# Tuning a minibinder against a MarR family regulator

The target, a MarR family DNA-binding transcriptional regulator from Bacteroidota: MKELNTILKTASQLPLSRQTVINVFLSNTVVKNQLLEVLKPHDLSLEQFNVLRILRGQKGNPLNLQDIQERMINKMSNTTRLIDKLILKDCVKRTECKNNRRKIELYITKTGLDKLKDLDQLVNSTEEKITKNLNADELEQLNALLSKLQL

The starting binder, 78 residues long: SIVDFFKFLSKEQEEILEKAMNKVFEKKDENGKVPVEVAEKILNDGKEKAKEYLEDKYDDNFESMFQDFSAFVIYLAN

This is the structural model for those sequences.
Amino acid sequence: MKELNTILKTASQLPLSRQTVINVFLSNTVVKNQLLEVLKPHDLSLEQFNVLRILRGQKGNPLNLQDIQERMINKMSNTTRLIDKLILKDCVKRTECKNNRRKIELYITKTGLDKLKDLDQLVNSTEEKITKNLNADELEQLNALLSKLQL
Amino acid sequence: SIVDFFKFLSKEQEEILEKAMNKVFEKKDENGKVPVEVAEKILNDGKEKAKEYLEDKYDDNFESMFQDFSAFVIYLAN
Repeated sequence: MKELNTILKTASQLPLSRQTVINVFLSNTVVKNQLLEVLKPHDLSLEQFNVLRILRGQKGNPLNLQDIQERMINKMSNTTRLIDKLILKDCVKRTECKNNRRKIELYITKTGLDKLKDLDQLVNSTEEKITKNLNADELEQLNALLSKLQL
Repeated sequence: SIVDFFKFLSKEQEEILEKAMNKVFEKKDENGKVPVEVAEKILNDGKEKAKEYLEDKYDDNFESMFQDFSAFVIYLAN
């Protein structure tokens, strides 16, 4: 760990662009760790939680695997494995389409909806905790700046 | 430290991944850079060893955090 700690302690001496890239990596780590503190006791990963939120957003209409993958923030996710784990936890149900038996339909179950209901307030509070050191103006500015990085 | 980066690792996993990261940094060439393929091999070896300490070898949280860790180490090594 010696070299990593040295790099981080001297980051302010680097070019501003490199400082920004390092800070984005570190900030992502903080955000993911804080969200996992809430999700892990409820037996969900961040990606599993995101799948459940995507399916809930369909308001009872099914999605297939490709539909879910396209909506995932983490494009490197193994969507098939995520779905299989959620089926084992009874949070997702897989059915065949009546008009085309080769089409797979994925639905969130009542168990999955109940897990999200339990988690919604906890996640909202965690998001407020993550951003607590920034006021509304600072958050607006940060969001605008981060959007520029994503172009 | 790796503990700051991965909050939920066991002590054994922390030591394994820390050693892998240090091996990557030790492979810097005369230009101060590590070939990406060399870094990836070292990090993937560490990943597989650390997975032996998981209850579920396909733990989604570990996979996601390792992707971020690996990308960051490779970025810093180059």

The site combines a largely hydrophobic helical face of the target (V21, I22, F25, L26) with a polar region around K32, S45, Q48, R81 and K85. Binder helix 4 spans both, while helix 1 lies near target T29 and N33.

All structures and binding effects here are computed, not measured. Each mutant changes the binder and is compared with the parent sequence, the best design so far, replacing it only if it fares better.

## 1. L9E, Y58E, N61D, A71P

Binder loop residue Y58 contacts target R81 and K85, while N61 in helix 4 touches target L36 and S45 and hydrogen-bonds to the L46 backbone. L9 has no steady partner, and A71 grazes target F25.

With these four changes, predicted binding improves, and the mutant becomes the parent sequence. E9 and E58 form salt bridges with target K40 and R81, D61 keeps the asparagine's contacts, and P71 has no steady partner. Charge pairing probably helps, though the pose also shifts.

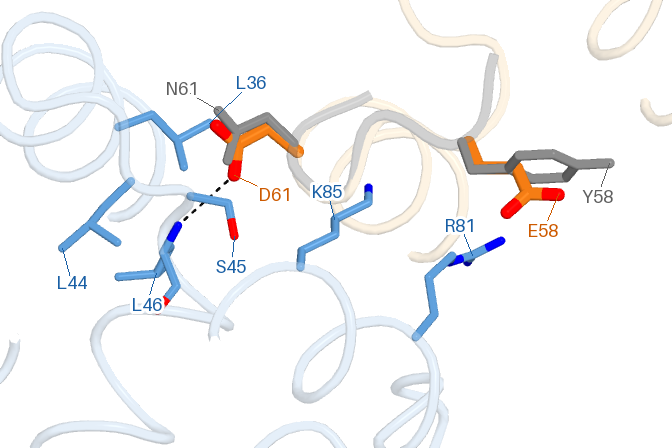
N61D and Y58E near target S45, L46, R81 and K85, with old side chains gray, new ones orange and target residues blue. In every panel, a dashed line is a polar contact in that particular model; the description keeps to bonds found in a majority of the models.

## 2. F5L, F6W, S64R

In binder helix 1, F5 lies against target I7, L26, T29 and V30, and F6 against T29. S64 in helix 4 hydrogen-bonds to target K32.

These changes are predicted to make binding far worse. Of those four partners, L5 keeps only L26, while W6 stays on T29. R64 puts a positive charge beside K32, so repulsion is a plausible cause.

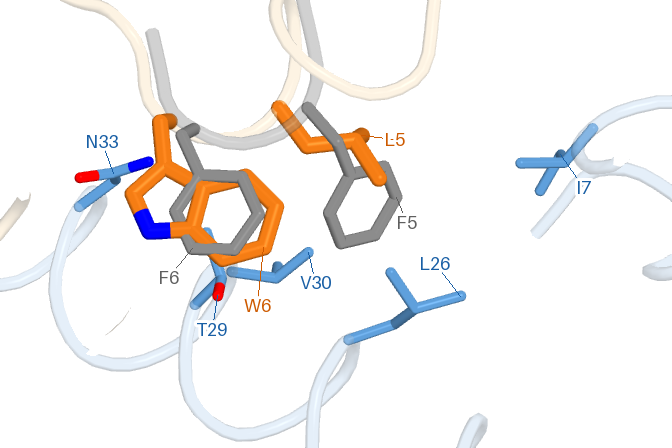
F5L and F6W near target I7, L26, T29 and N33.

## 3. I2M, F6Y, D59E, D60H

Binder I2 and F6 touch target L8 and T29, and D59 brushes K85. D60, early in helix 4, hydrogen-bonds to target S45 and Q48 and forms salt bridges with R81 and K85.

Against the parent sequence, this mutant's predicted affinity is much lower. M2 moves to target I7, Y6 stays on T29, and E59 has no steady partner. H60 loses both salt bridges, and binder D56 and E58 lose their bonds to K85, suggesting that this network depends on the aspartate.

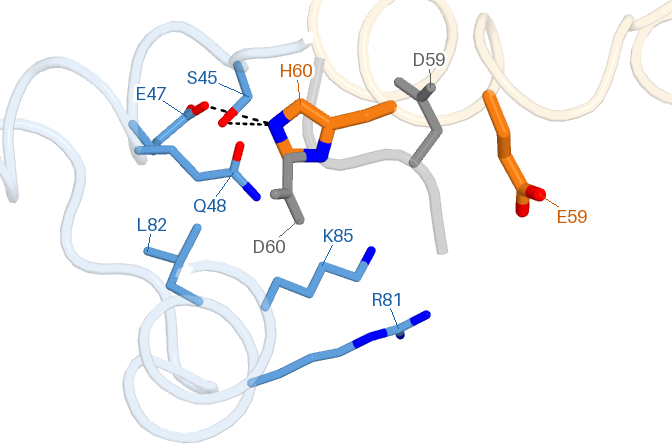
D60H and D59E near target S45, Q48, R81 and K85.

## 4. I2F, K7E, E9Y, D56S

Binder I2 touches target L8. In the binder's loops, K7 touches target N33, while E9 and D56 pair with target K40 and K85.

Of the two, the parent sequence is by far the better predicted binder. The mutant cannot be placed reliably on the target. Removing two salt-bridging acids at once may be responsible.

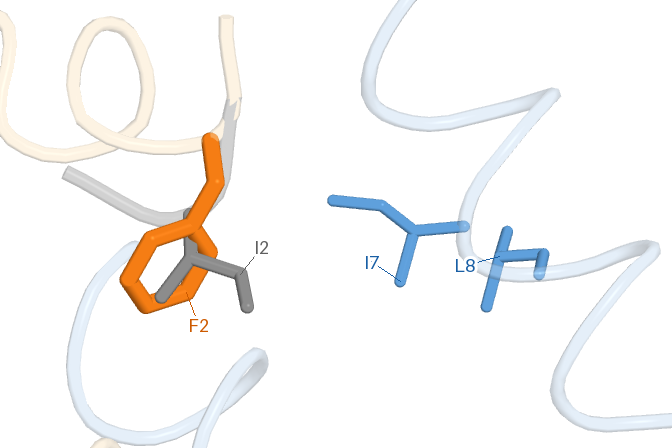
I2F near target I7 and L8.

## 5. F5W, D60E, F72Y

Binder F5 covers target I7, L26, T29 and V30, D60 bridges R81 and K85, and F72 in helix 4 rests on I22, F25 and L26.

With these changes, predicted binding weakens sharply. W5 keeps only I7 of its four, and Y72 only F25. E60 retains the charge but loses the bonds to target S45 and R81, hinting that side-chain length matters too.

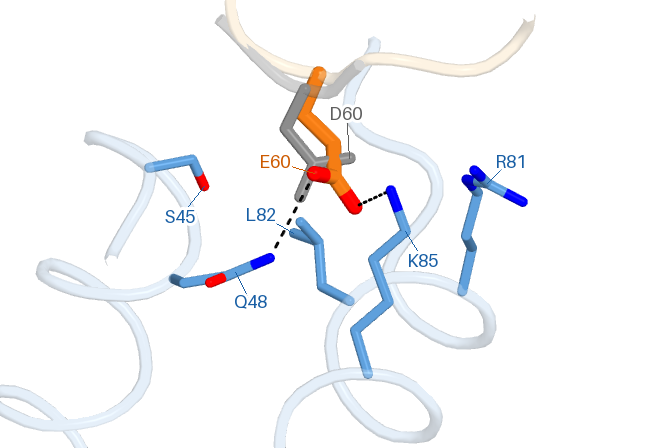
D60E near target S45, Q48, R81 and K85.

## 6. S1A, S64R, Q67E

Binder S1 skims target I7 and K9, while S64 and Q67 hydrogen-bond to target K32 and N74.

The changes make the binder much worse in the prediction, leaving no dependable pose. S64R is shared with mutant 2, which strengthens the suspicion that arginine does not suit a spot beside K32.

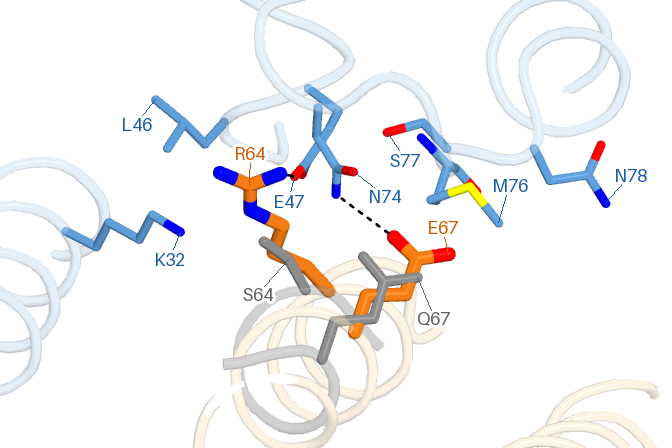
S64R and Q67E near target K32, E47 and N74.

## 7. D60S, D61T, Q67W

All three old residues anchor helix 4 through hydrogen bonds: D60 to target S45 and Q48, D61 to the L46 backbone, and Q67 to N74.

Predicted affinity is far below the parent's, and the binder's placement becomes uncertain. Losing two acids, including the partner of target R81 and K85, is a likely reason.

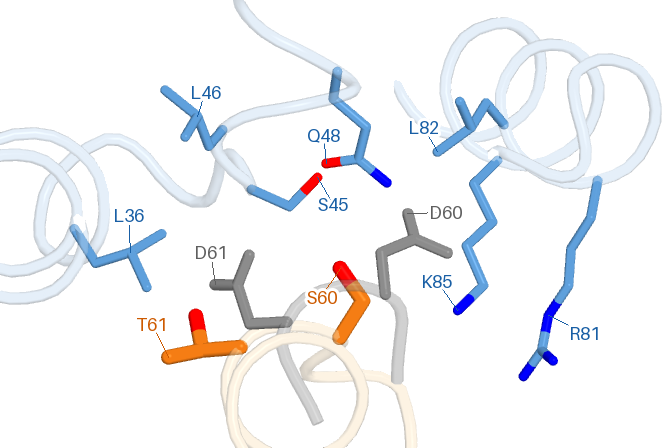
D60S and D61T near target S45, L46, R81 and K85.

## 8. E58A, D60Q

Binder E58 and D60 both pair with target R81, and both also bond to K85.

Between parent and mutant, the prediction strongly favors the parent. A58 has no steady contact, Q60 only grazes the site, and binder D56, D61 and Q67 lose bonds too. Neutral side chains apparently cannot hold this basic patch.

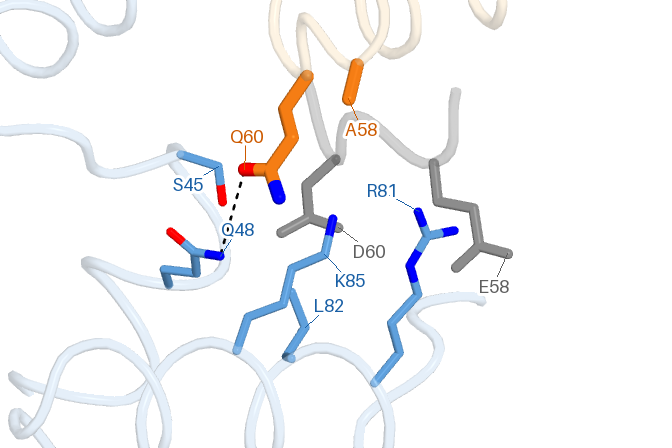
D60Q and E58A near target Q48, R81 and K85.

## 9. D61E, F72Y

Binder D61 touches target L36 and S45 and bonds to the L46 backbone. F72 covers target I22, F25 and L26.

With this pair, modelled binding weakens greatly. E61 keeps only L36, and Y72 loses I22. The longer acid may overshoot the backbone, and the added hydroxyl may suit the hydrophobic face poorly.

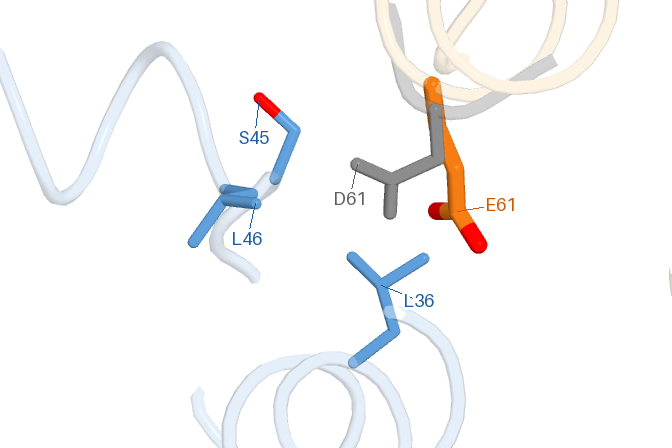
D61E near target L36, S45 and L46.

## 10. F5L, F6Y, N44Q

Binder F5 spreads over target I7, L26, T29 and V30, and F6 touches T29. N44 in helix 3 has no steady target contact.

These changes are predicted to make binding better, and all three are carried forward. L5 moves to target L4 and keeps its backbone bond to N33, Y6 stays on T29, and Q44 remains without a partner. The contacts do not explain the gain, but F5L alone now seems an unlikely cause of mutant 2's decline.

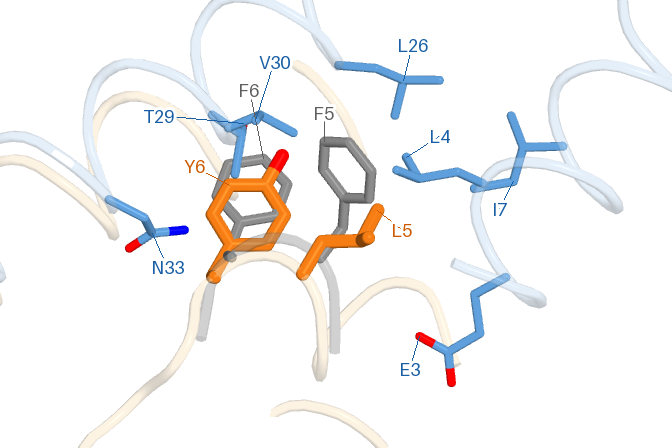
F5L and F6Y near target L4, I7, T29 and N33.

## 11. I2D, L5M

Binder I2 brushes target E3 and I7, while L5 touches target L4.

Predicted affinity is similar to the parent's, so the parent stays. D2 gains hydrogen bonds to target L4 and N5 but sits near the like-charged E3, and M5 shifts to L26 and T29. Gains and costs may cancel.

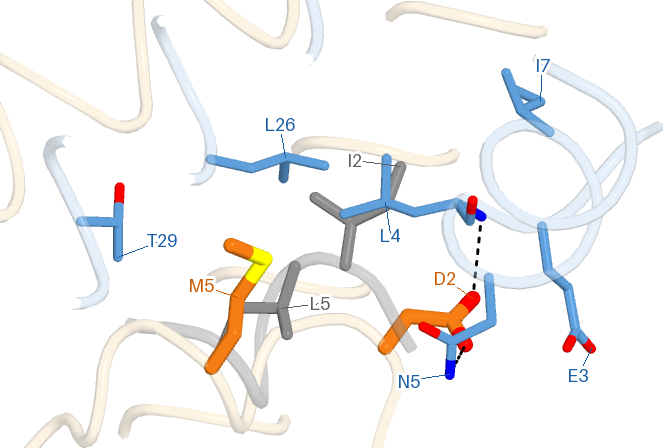
L5M and I2D near target E3, L4, N5, L26 and T29.

## 12. L5V, K7E, F72L

Binder L5 and K7 touch target L4 and N33, and F72 covers I22, F25 and L26.

Of the two, the parent is the better predicted binder. V5 moves to target T29, E7 sits near the acidic E37, and L72 reaches only F25. Repulsion and reduced hydrophobic coverage could both contribute.

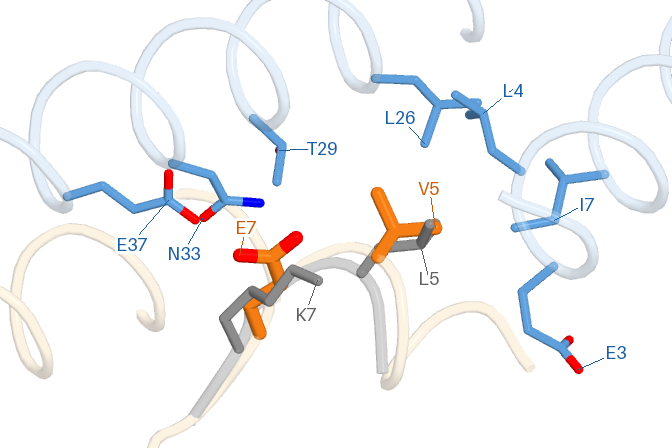
L5V and K7E near target L4, T29, N33 and E37.

## 13. D60Y, Y75V

Binder D60 bonds to target S45, Q48 and K85. Y75, late in helix 4, lies across target R18, V21 and F25.

With both replaced, predicted binding weakens drastically. Y60 reaches target L82 and K85 but offers no salt bridge, and V75 keeps only F25. Both ends of the helix probably lose their grip.

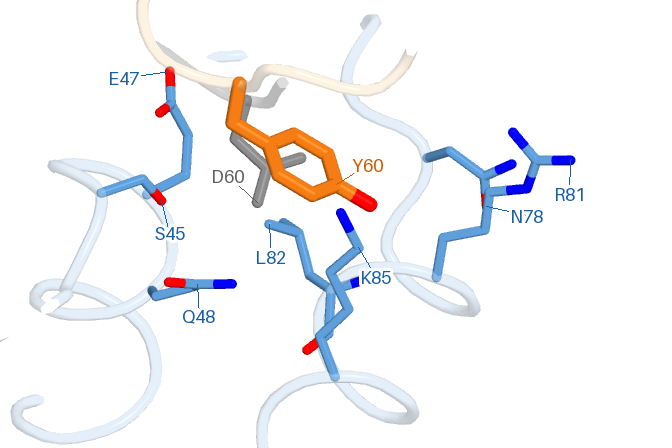
D60Y near target S45, Q48, L82 and K85.

## 14. D56S, D68Y

Binder D56 pairs with target K85. D68, midway along helix 4, pairs with target K32 and hydrogen-bonds to N28.

The changes make predicted binding far worse, and no trustworthy pose emerges. As in mutant 4, which also carries D56S, the loss of two lysine partners is a plausible cause.

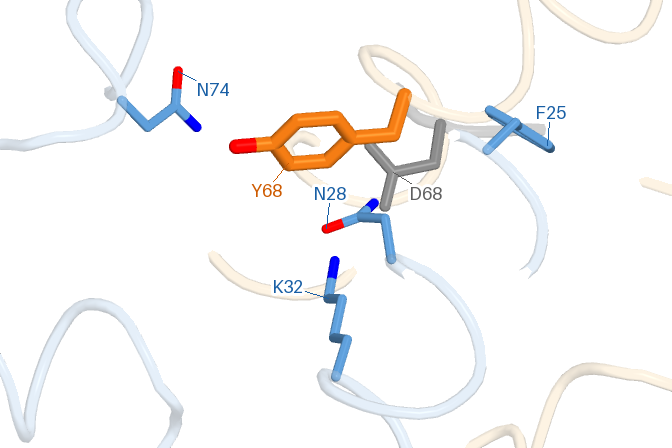
D68Y near target F25, N28, K32 and N74.

## 15. Y6F, M65Q, F72M

Binder Y6 touches target T29, M65 in helix 4 lies against K32 and L36, and F72 covers I22, F25 and L26.

Predicted affinity is lower than the parent's. F6 keeps T29, Q65 trades K32 for a hydrogen bond to N33, and M72 loses I22. Flexible methionine may fill the hydrophobic face less well than a ring.

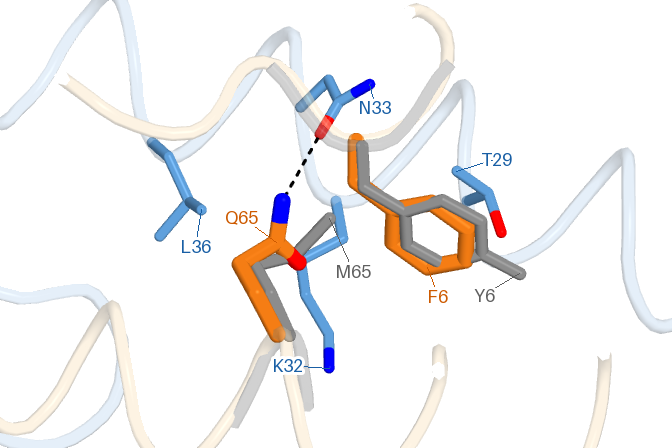
M65Q and Y6F near target T29, K32, N33 and L36.

## 16. D61Y, M65Y, Q67V

Binder D61 bonds to the target L46 backbone, M65 touches K32 and L36, and Q67 bonds to N74.

The parent is the far better binder in the prediction. Y61 reaches target K40 and L44 but gives up L46, Y65 keeps only L36, and V67 loses N74. Binder D60 also leaves S45, suggesting that the bulky rings displace the helix.

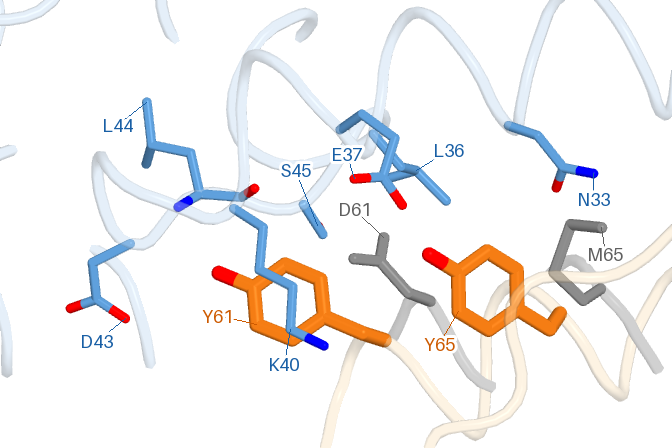
D61Y and M65Y near target L36, K40, L44 and S45.

## 17. L5N, D59Q, F72I, N78S

Binder L5 touches target L4, and F72 covers I22, F25 and L26. D59 and N78 only skim target K85 and R18.

With these changes, predicted binding weakens severely, and the complex has no reliable arrangement. Disturbing two hydrophobic contacts together may explain it.

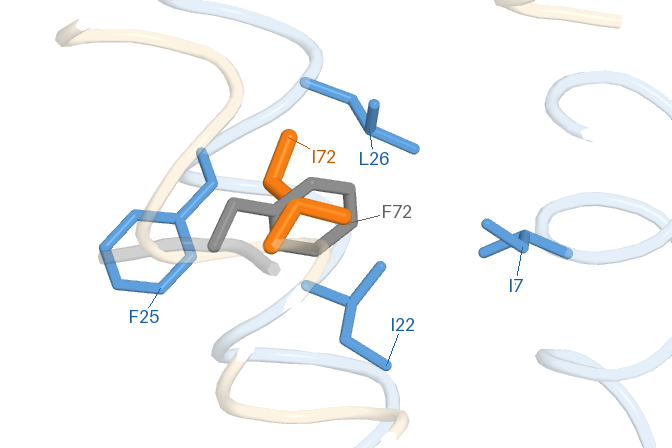
F72I near target I7, I22, F25 and L26.

## 18. K47Y, M65V

Binder K47 in helix 3 has no steady target contact, and M65 lies against target K32 and L36.

The pair makes predicted binding better and is carried forward. Y47 has no steady partner either, and V65 only grazes K32 and L36. Binder E63 replaces E58 in pairing with target R81, and L5 gains target E3 and I7. The smaller valine might let the helix settle differently, but neither change is tested alone.

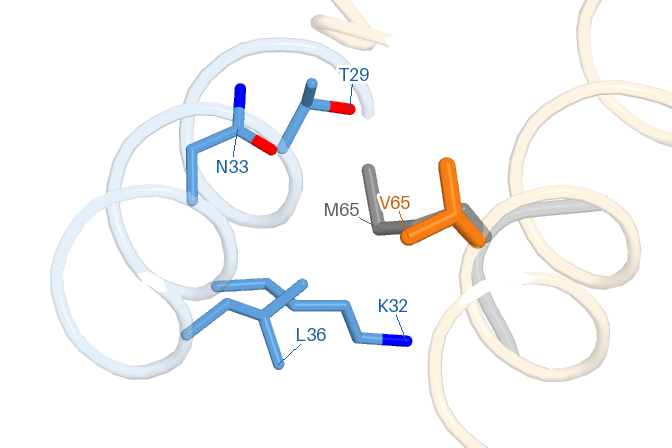
M65V near target T29, K32, N33 and L36.

## What this target wants from a binder

Mutant 18 is the best design, predicted to bind far better than the start: SIVDLYKFESKEQEEILEKAMNKVFEKKDENGKVPVEVAEKILQDGYEKAKEYLEDKEDDDFESVFQDFSPFVIYLAN

It carries F5L, F6Y, L9E, N44Q, K47Y, Y58E, N61D, M65V and A71P.

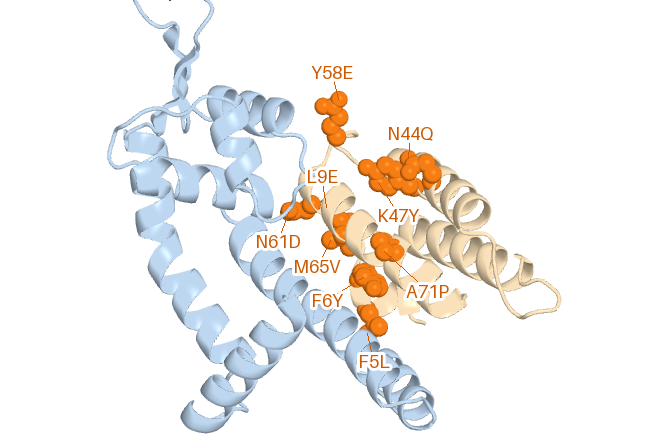
The final complex, target pale blue and binder pale orange, with side chains that differ from the start as orange spheres.

Since changes always come in groups, preferences at single positions are inferences. The predictions favor acids facing the target's basic residues: binder D56, E58, D60 and E63 around R81 and K85, D68 at K32, and E9 at K40. Length seems to matter at 60 and 61, where aspartates reach target S45, Q48 and the L46 backbone, and mutants with glutamate fare poorly.

They also favor binder F72 and Y75 on the hydrophobic face around target F25, a small polar S64 beside K32, Q67 for N74, and compact valine at 65. Helix 1 looks more forgiving, accepting leucine or methionine at 5 alongside tyrosine at 6.

The changes to avoid, by these predictions, are removing the salt-bridging acids, putting arginine near target K32 or an acid near E37, crowding binder positions 60, 61 and 65 with rings, and replacing F72, even with tyrosine.